# Nanobody swaps against an alcohol dehydrogenase

The target is the iron-containing alcohol dehydrogenase of Desulfosarcina cetonica.

Target sequence: MAFSNASLGLDHALAHSLGGKLDVAHGLIHPVLLPSVMRFNLPSCVEKMANIGEIIIGRRLSGAEATAREGIARLEAFFADFNISTRLRDIVSDCDVLPKICEMALHDTCLVTNPREADVDAMLDICKACW

Starting nanobody, numbered sequentially along the chain: QVQLQESGGGLVQAGGSLRLSCAASGSLSSFNGVGWYRQAPGKQRELVAHSFFGYIENYADSVKGRFTISRDNAKNTVYLQMNSLKPEDTAVYYCNAARPGFGSPTLSYWGQGTQVTVSS

Co-folded model of the target and the binder:
């Protein structure tokens, strides 16, 4: 099973920039970023996110947004059950590097596939949400 | 309930290769996480590799670049390709498959293990 790259372009863009700047494995970065990126994208792809949520939780709730949000929450819990950190502060020691990383991510080719347009401020808000 | 069965372990010389297989008794399509762990005598079980959603892969530092996790959905099987084996890789290797529970915590299933012994 794979998430569509079109749903995850921003996750890839941020993970590539963090990994390149901080020399941290992408497998450690994705569990931190993915839930917040999915929440950011949700308004632009509600039905796709609900499909993903349904796969994660095994059923549809009363609405697409509710299914999507529950799926994202269960994804966070799933990573936590494996003792994988979901906090950006655990892989970034100096938050002052984040604006530069977001500027690098703005120019990453993976970003063009993200269903919701994101500028540097939106990327910083995402980083703050998972700090 | 899913049962996992490891195979492919055995005795191999240092520098050699093995491929471990983990066959599931049911569909793995709903299992968002698959992994391999190992336990040497007198040591705690440690992560070797895991894969989430077919896209997020992590490896223990001691095996990075030498081991590769994969899965074949058509065969309901998870693999661990182990290259450039070292005596330090000697352990019982356990397969793990996991998914979020329905209204409950993560459901996680383990195999019984397969012995890998690497001779110097």
């Amino acid at each position: 099973m794979a998430f569509s790259n079109a749903s995850l372009g921003l996750d890839h863009a941020l993970a590539h920039s963090l990994g390149g700047k901080l020399d941290v494995a992408h497998g450690l970065i994705h569990p931190v970023l993915l839930p917040s990126v999915m929440r950011f994208n949700l308004p632009s792809c509600v039905e796709k996110m609900a499909n993903i949520g349904e796969i994660i939780i095994g059923r549809r709730l009363s609405g697409a947004e509710a299914t999507a949000r529950e799926g994202i929450a269960r994804l966070e819990a799933f990573f936590a059950d494996f003792n994988i950190s979901t906090r950006l502060r655990d892989i970034v020691s100096d938050c002052d590097v984040l604006p530069k990383i977001c500027e690098m991510a703005l120019h990453d080719t993976c970003l063009v596939t993200n269903p919701r347009e994101a500028d540097v401020d939106a990327m910083l808000d995402i980083c703050k949400a998972c700090w | 309930q899913v049962q996992l069965q490891e195979s492919g372990g055995g005795l191999v010389q240092a520098g050699g290769s093995l491929r471990l297989s983990c066959a599931a008794s049911g569909s793995l399509s709903s299992f968002n996480g698959v992994g391999w762990y190992r336990q040497a005598p007198g040591k705690q079980r440690e992560l070797v590799a895991h894969s989430f959603f077919g896209y997020i892969e992590n490896y223990a530092d001691s095996v990075k670049g030498r081991f590769t996790i994969s899965r074949d959905n058509a065969k309901n099987t998870v693999y661990l390709q182990m290259n450039s084996l070292k005596p330090e890789d000697t352990a019982v290797y356990y397969c793990n498959a996991a998914r979020p529970g329905f209204g409950s915590p993560t459901l996680s299933y383990w195999g019984q293990g397969t012995q890998v012994t690497v001779s110097s």

However plausible they seem, all structures and binding effects here are computed, not measured.

## 1. F53D+G103D

Problem: What do two aspartates, F53D+G103D, do to the starting binder?

Solution: They are predicted to destabilize the complex greatly. In CDR2, F53 rests against target M1, F3, L75, F78 and F79, whereas G103 in CDR3 has no steady partner. The candidate has no reliable pose. Charge in that greasy patch is a likely cause, though neither swap is isolated.

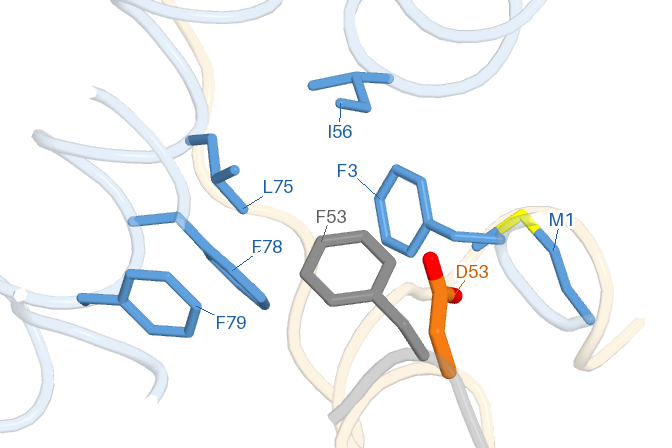
F53D laid onto the earlier pose near target F3, L75, F78 and F79, with the old side chain gray, the new one orange and target residues blue. The close-ups each come from a single predicted structure, whose polar contacts are dashed; the description keeps to bonds found in a majority of the models.

## 2. I56V

Problem: How does the binder's CDR2 respond to I56V?

Solution: The swap is predicted to destabilize the complex. Isoleucine touches target G27, H30, P31 and F79; with valine, the binder cannot be placed confidently. Even one carbon seems to matter in filling this space.

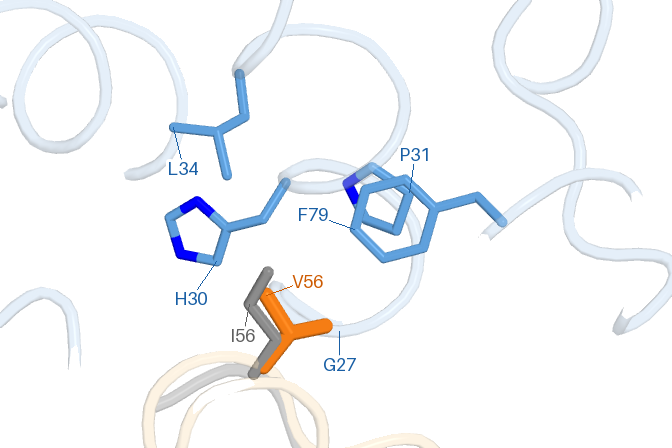
Binder I56V beside target G27, H30, P31 and F79.

## 3. I56T

Problem: What about I56T at the same binder position?

Solution: Strong destabilization is predicted, with no dependable pose. Threonine resembles valine in shape but carries a hydroxyl, probably adding a polarity penalty near target P31 and F79 to the lost bulk.

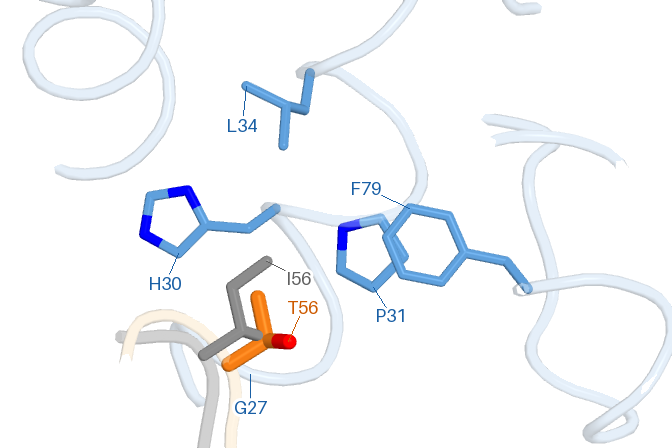
Binder I56T near target G27, H30, P31 and F79.

## 4. F53V

Problem: What follows when F53V gives the binder a small nonpolar side chain?

Solution: The complex is predicted to be far less stable. No trustworthy arrangement replaces the ring's contacts with target M1, F3, L75, F78 and F79. Valine presumably cannot span so broad a patch.

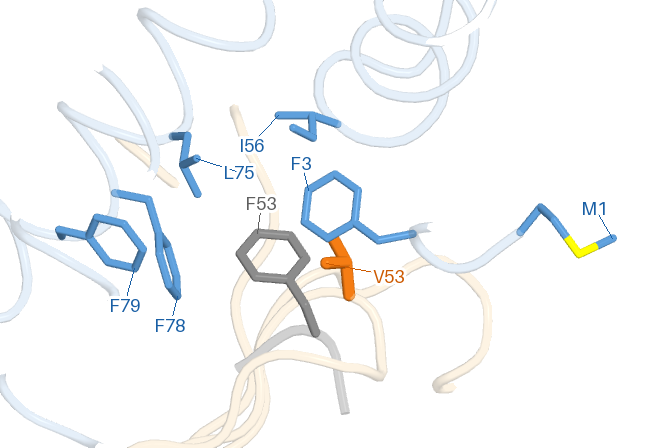
F53V among target M1, F3, L75, F78 and F79.

## 5. N96K

Problem: How does N96K, at the base of the binder's CDR3, fare?

Solution: It is predicted to destabilize the complex, so the starting design remains the incumbent. N96 only grazes target F82, yet lysine leaves the pose uncertain. So faint a contact does not explain the result.

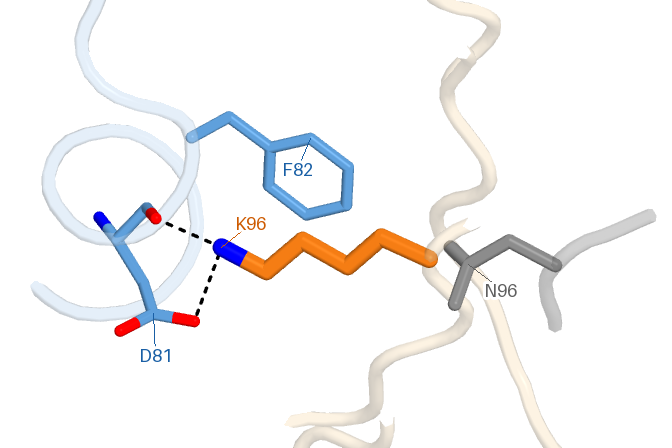
N96K near target D81 and F82.

## 6. N32L

Problem: What does N32L do in the binder's CDR1?

Solution: It is predicted to stabilize the complex, and this candidate becomes the incumbent. Leucine keeps asparagine's contact with target F78 and adds M1, plausibly suiting these nonpolar neighbours better than an amide does. Elsewhere, binder T106 gains target F82, while binder I56 loses target F79.

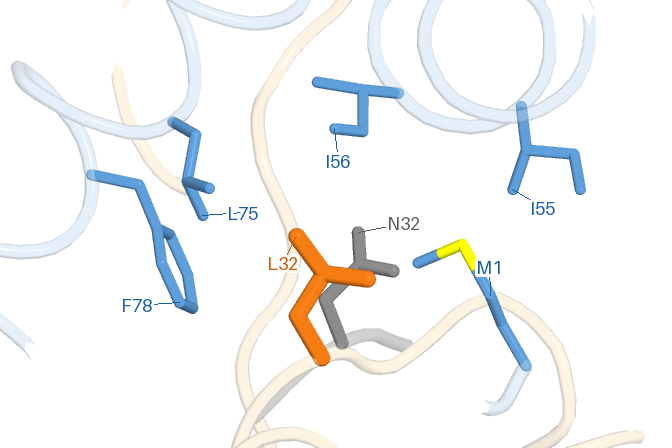
N32L with target M1, I55 and F78.

## 7. G103Y

Problem: What happens when G103Y adds a ring to the binder's CDR3?

Solution: The prediction is a destabilized complex. Glycine brushes target R74, while tyrosine finds no lasting partner. Binder P105 gains target A77 and D81, but binder F102 loses target I57 and G58, suggesting an unhelpful shift of the loop.

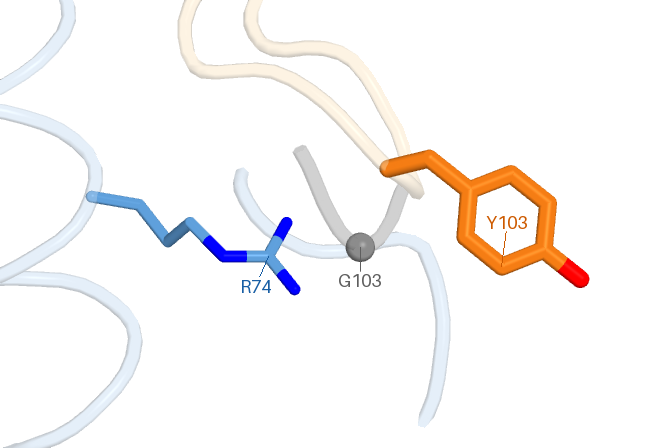
G103Y near target R74.

## 8. Y55F+R99V

Problem: How does the binder fare with Y55F+R99V, spanning CDR2 and CDR3?

Solution: The pair is predicted to stabilize the complex and joins N32L in the incumbent. F55 meets target H12 and H30 as tyrosine does, and V99 drops arginine's marginal contact with target F78. Binder L32, F53 and I56 gain target I55, F78 and F79 respectively, while binder P100 loses target F78 and binder F102 loses target G58. This comparison cannot credit either swap alone.

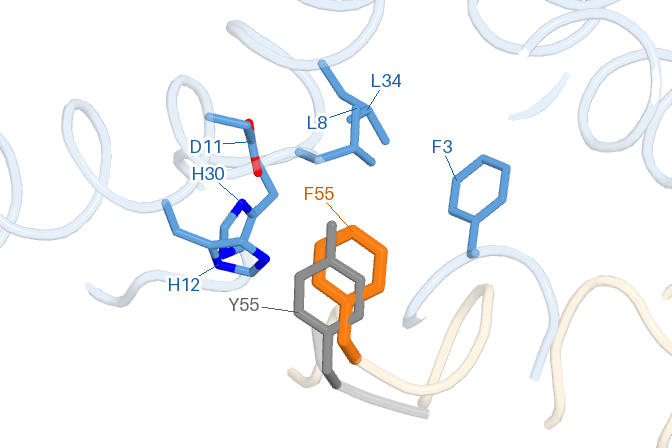
Y55F beside target F3, H12 and H30.

## 9. N58I+P100A

Problem: What comes of the binder swaps N58I+P100A?

Solution: Together they are predicted to destabilize the complex severely. In the incumbent, N58 of CDR2 lies against target G27, and P100 of CDR3 against target I56, I57 and G58. The candidate lacks a credible pose, leaving each swap's share unclear.

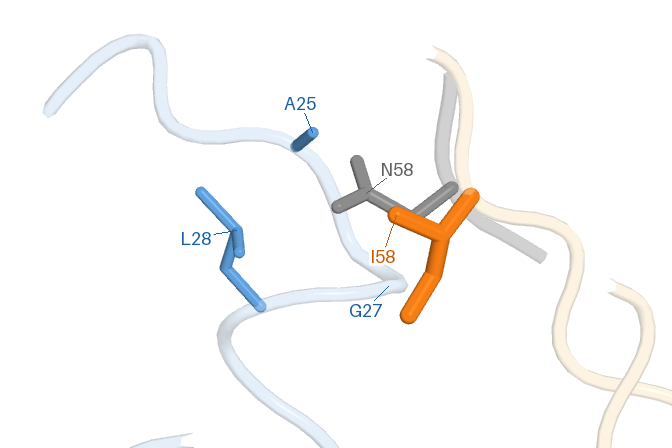
N58I laid onto the earlier pose near target A25, G27 and L28.

## 10. F53L

Problem: How does leucine compare with the binder's phenylalanine in F53L?

Solution: It is predicted to destabilize the complex sharply. The incumbent's ring reaches target F3, L75, F78 and F79, while leucine yields no settled pose. As with valine, hydrophobicity seems insufficient: this cluster of phenylalanines may need a large, flat partner.

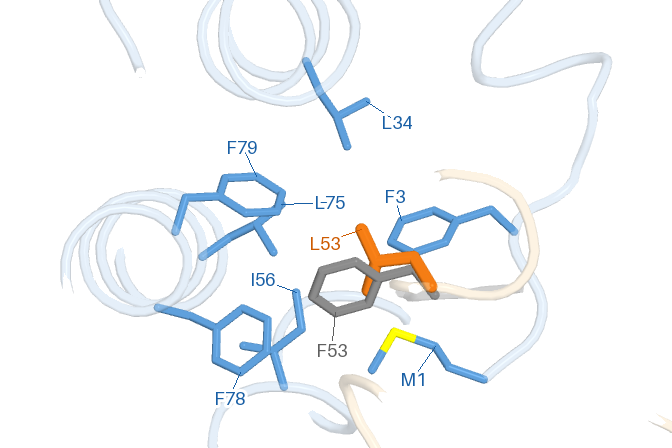
F53L among target F3, L75, F78 and F79.

## 11. F55Y

Problem: What if F55Y restores the binder's tyrosine while V99 stays?

Solution: A large destabilization is predicted. Phenylalanine sits against target H12 and H30, but with tyrosine the placement becomes unreliable. The hydroxyl may be costly to bury in this background, although earlier incumbents accommodate it.

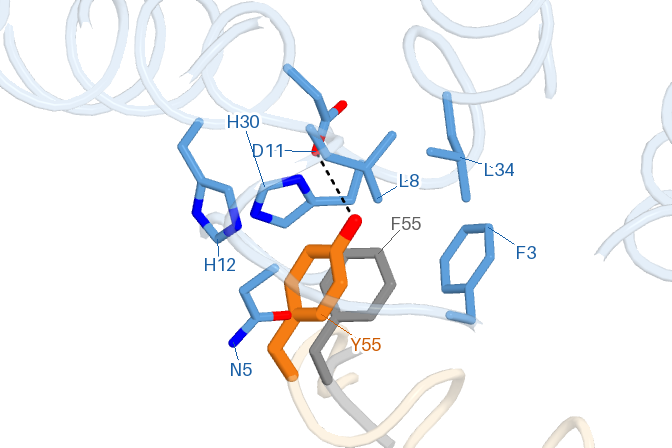
F55Y beside target F3, H12 and H30.

## 12. P100A

Problem: What does the binder swap P100A do alone?

Solution: It is predicted to destabilize the complex. Proline's packing against target I56, I57 and G58 dwindles to glancing contacts with the first two, and the loop may also lose rigidity. The setback is smaller than with N58I+P100A, implying that N58I adds its own cost there.

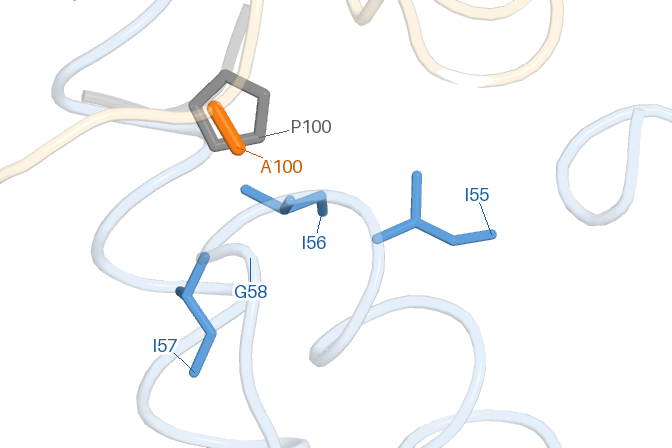
P100A against target I56, I57 and G58.

## 13. S104Y

Problem: How does S104Y play out in the binder's CDR3?

Solution: The complex is predicted to lose much of its stability. A backbone hydrogen bond between binder S104 and target R74 gives way to a faint touch. Tyrosine's bulk may force the loop into a less suitable shape.

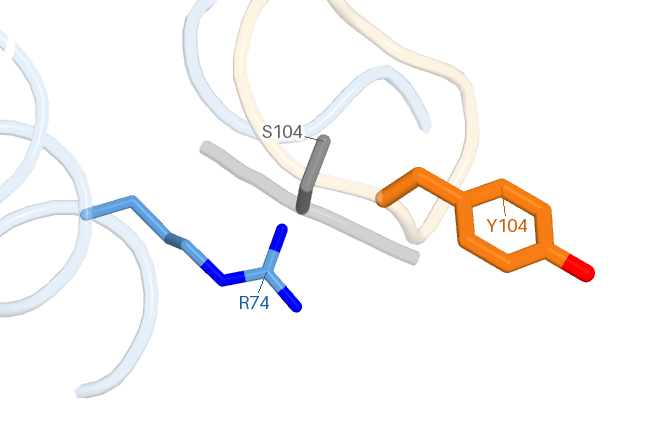
S104Y near target R74.

## 14. I56A

Problem: What is the effect of I56A in the binder?

Solution: Alanine is predicted to destabilize the complex greatly, leaving no convincing pose. A lone methyl probably cannot fill isoleucine's place among target G27, H30, P31 and F79, consistent with the smaller penalty for valine.

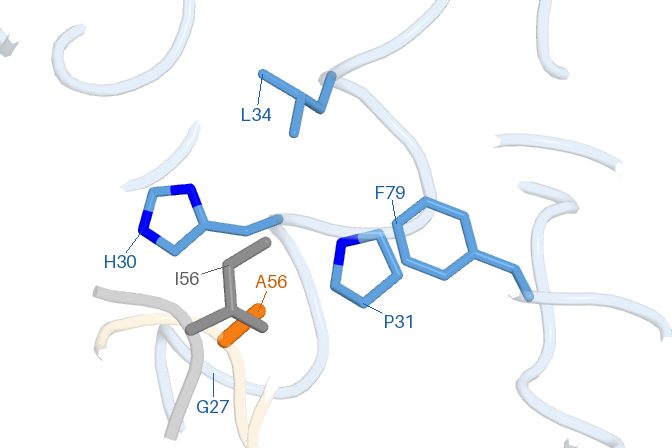
Binder I56A beside target G27, H30, P31 and F79.

## 15. F52Y

Problem: What happens when F52Y adds a hydroxyl to the binder's CDR2?

Solution: Heavy destabilization is predicted. F52 nestles among target F78, F82 and I84, whereas the tyrosine candidate cannot be positioned reliably. Those side chains offer a hydroxyl no good hydrogen-bond partner, and perhaps no room.

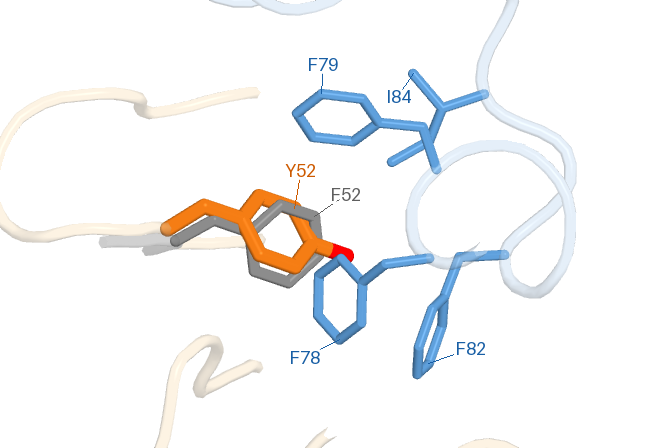
F52Y among target F78, F79, F82 and I84.

## 16. S104G

Problem: What does removing a binder side chain with S104G do?

Solution: The swap is predicted to stabilize the complex and enters the incumbent. The backbone hydrogen bond to target R74 fades to a light contact, but binder G103 gains a backbone-to-backbone hydrogen bond with target I57. Since tyrosine also loses the R74 bond, the difference may lie in glycine's freedom to let the loop settle.

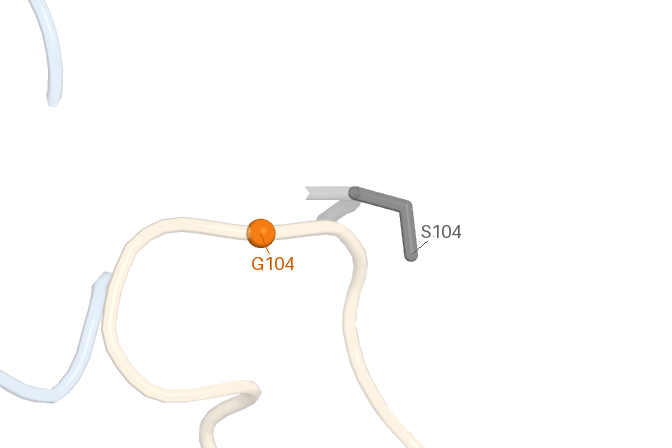
S104G, with the old binder laid onto the new pose.

## What the target wants

The best design carries N32L+Y55F+R99V+S104G. It is predicted to form a far more stable complex than the starting nanobody, with a confidently modelled interface.

Final sequence: QVQLQESGGGLVQAGGSLRLSCAASGSLSSFLGVGWYRQAPGKQRELVAHSFFGFIENYADSVKGRFTISRDNAKNTVYLQMNSLKPEDTAVYYCNAAVPGFGGPTLSYWGQGTQVTVSS

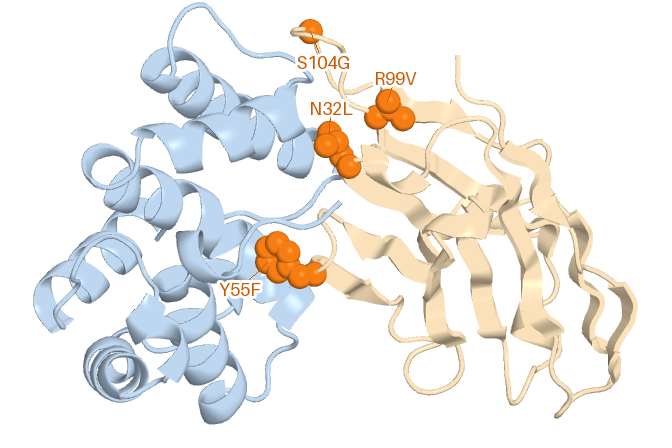
The whole final complex, target pale blue and binder pale orange, with side chains that differ from the start as orange spheres.

The predictions favor a closely fitted, nonpolar CDR2. Phenylalanine suits binder position 52 against target F78, F82 and I84, position 53 against target F3, L75, F78 and F79, and position 55 against target F3, H12 and H30. Binder position 56 prefers isoleucine's full bulk, while binder N58 hydrogen-bonds to the backbone of target G27 and L28.

Around this core, they favor leucine at binder position 32, beside target I55 and F78. CDR3 does best with proline at 100 and glycines at 103 and 104, in a loop where binder F102 and G103 hydrogen-bond to the backbone of target I57. The predictions disfavor smaller or polar side chains at binder positions 53 and 56, hydroxyls on the rings at 52 and 55, lysine at 96, and tyrosine at 103 or 104.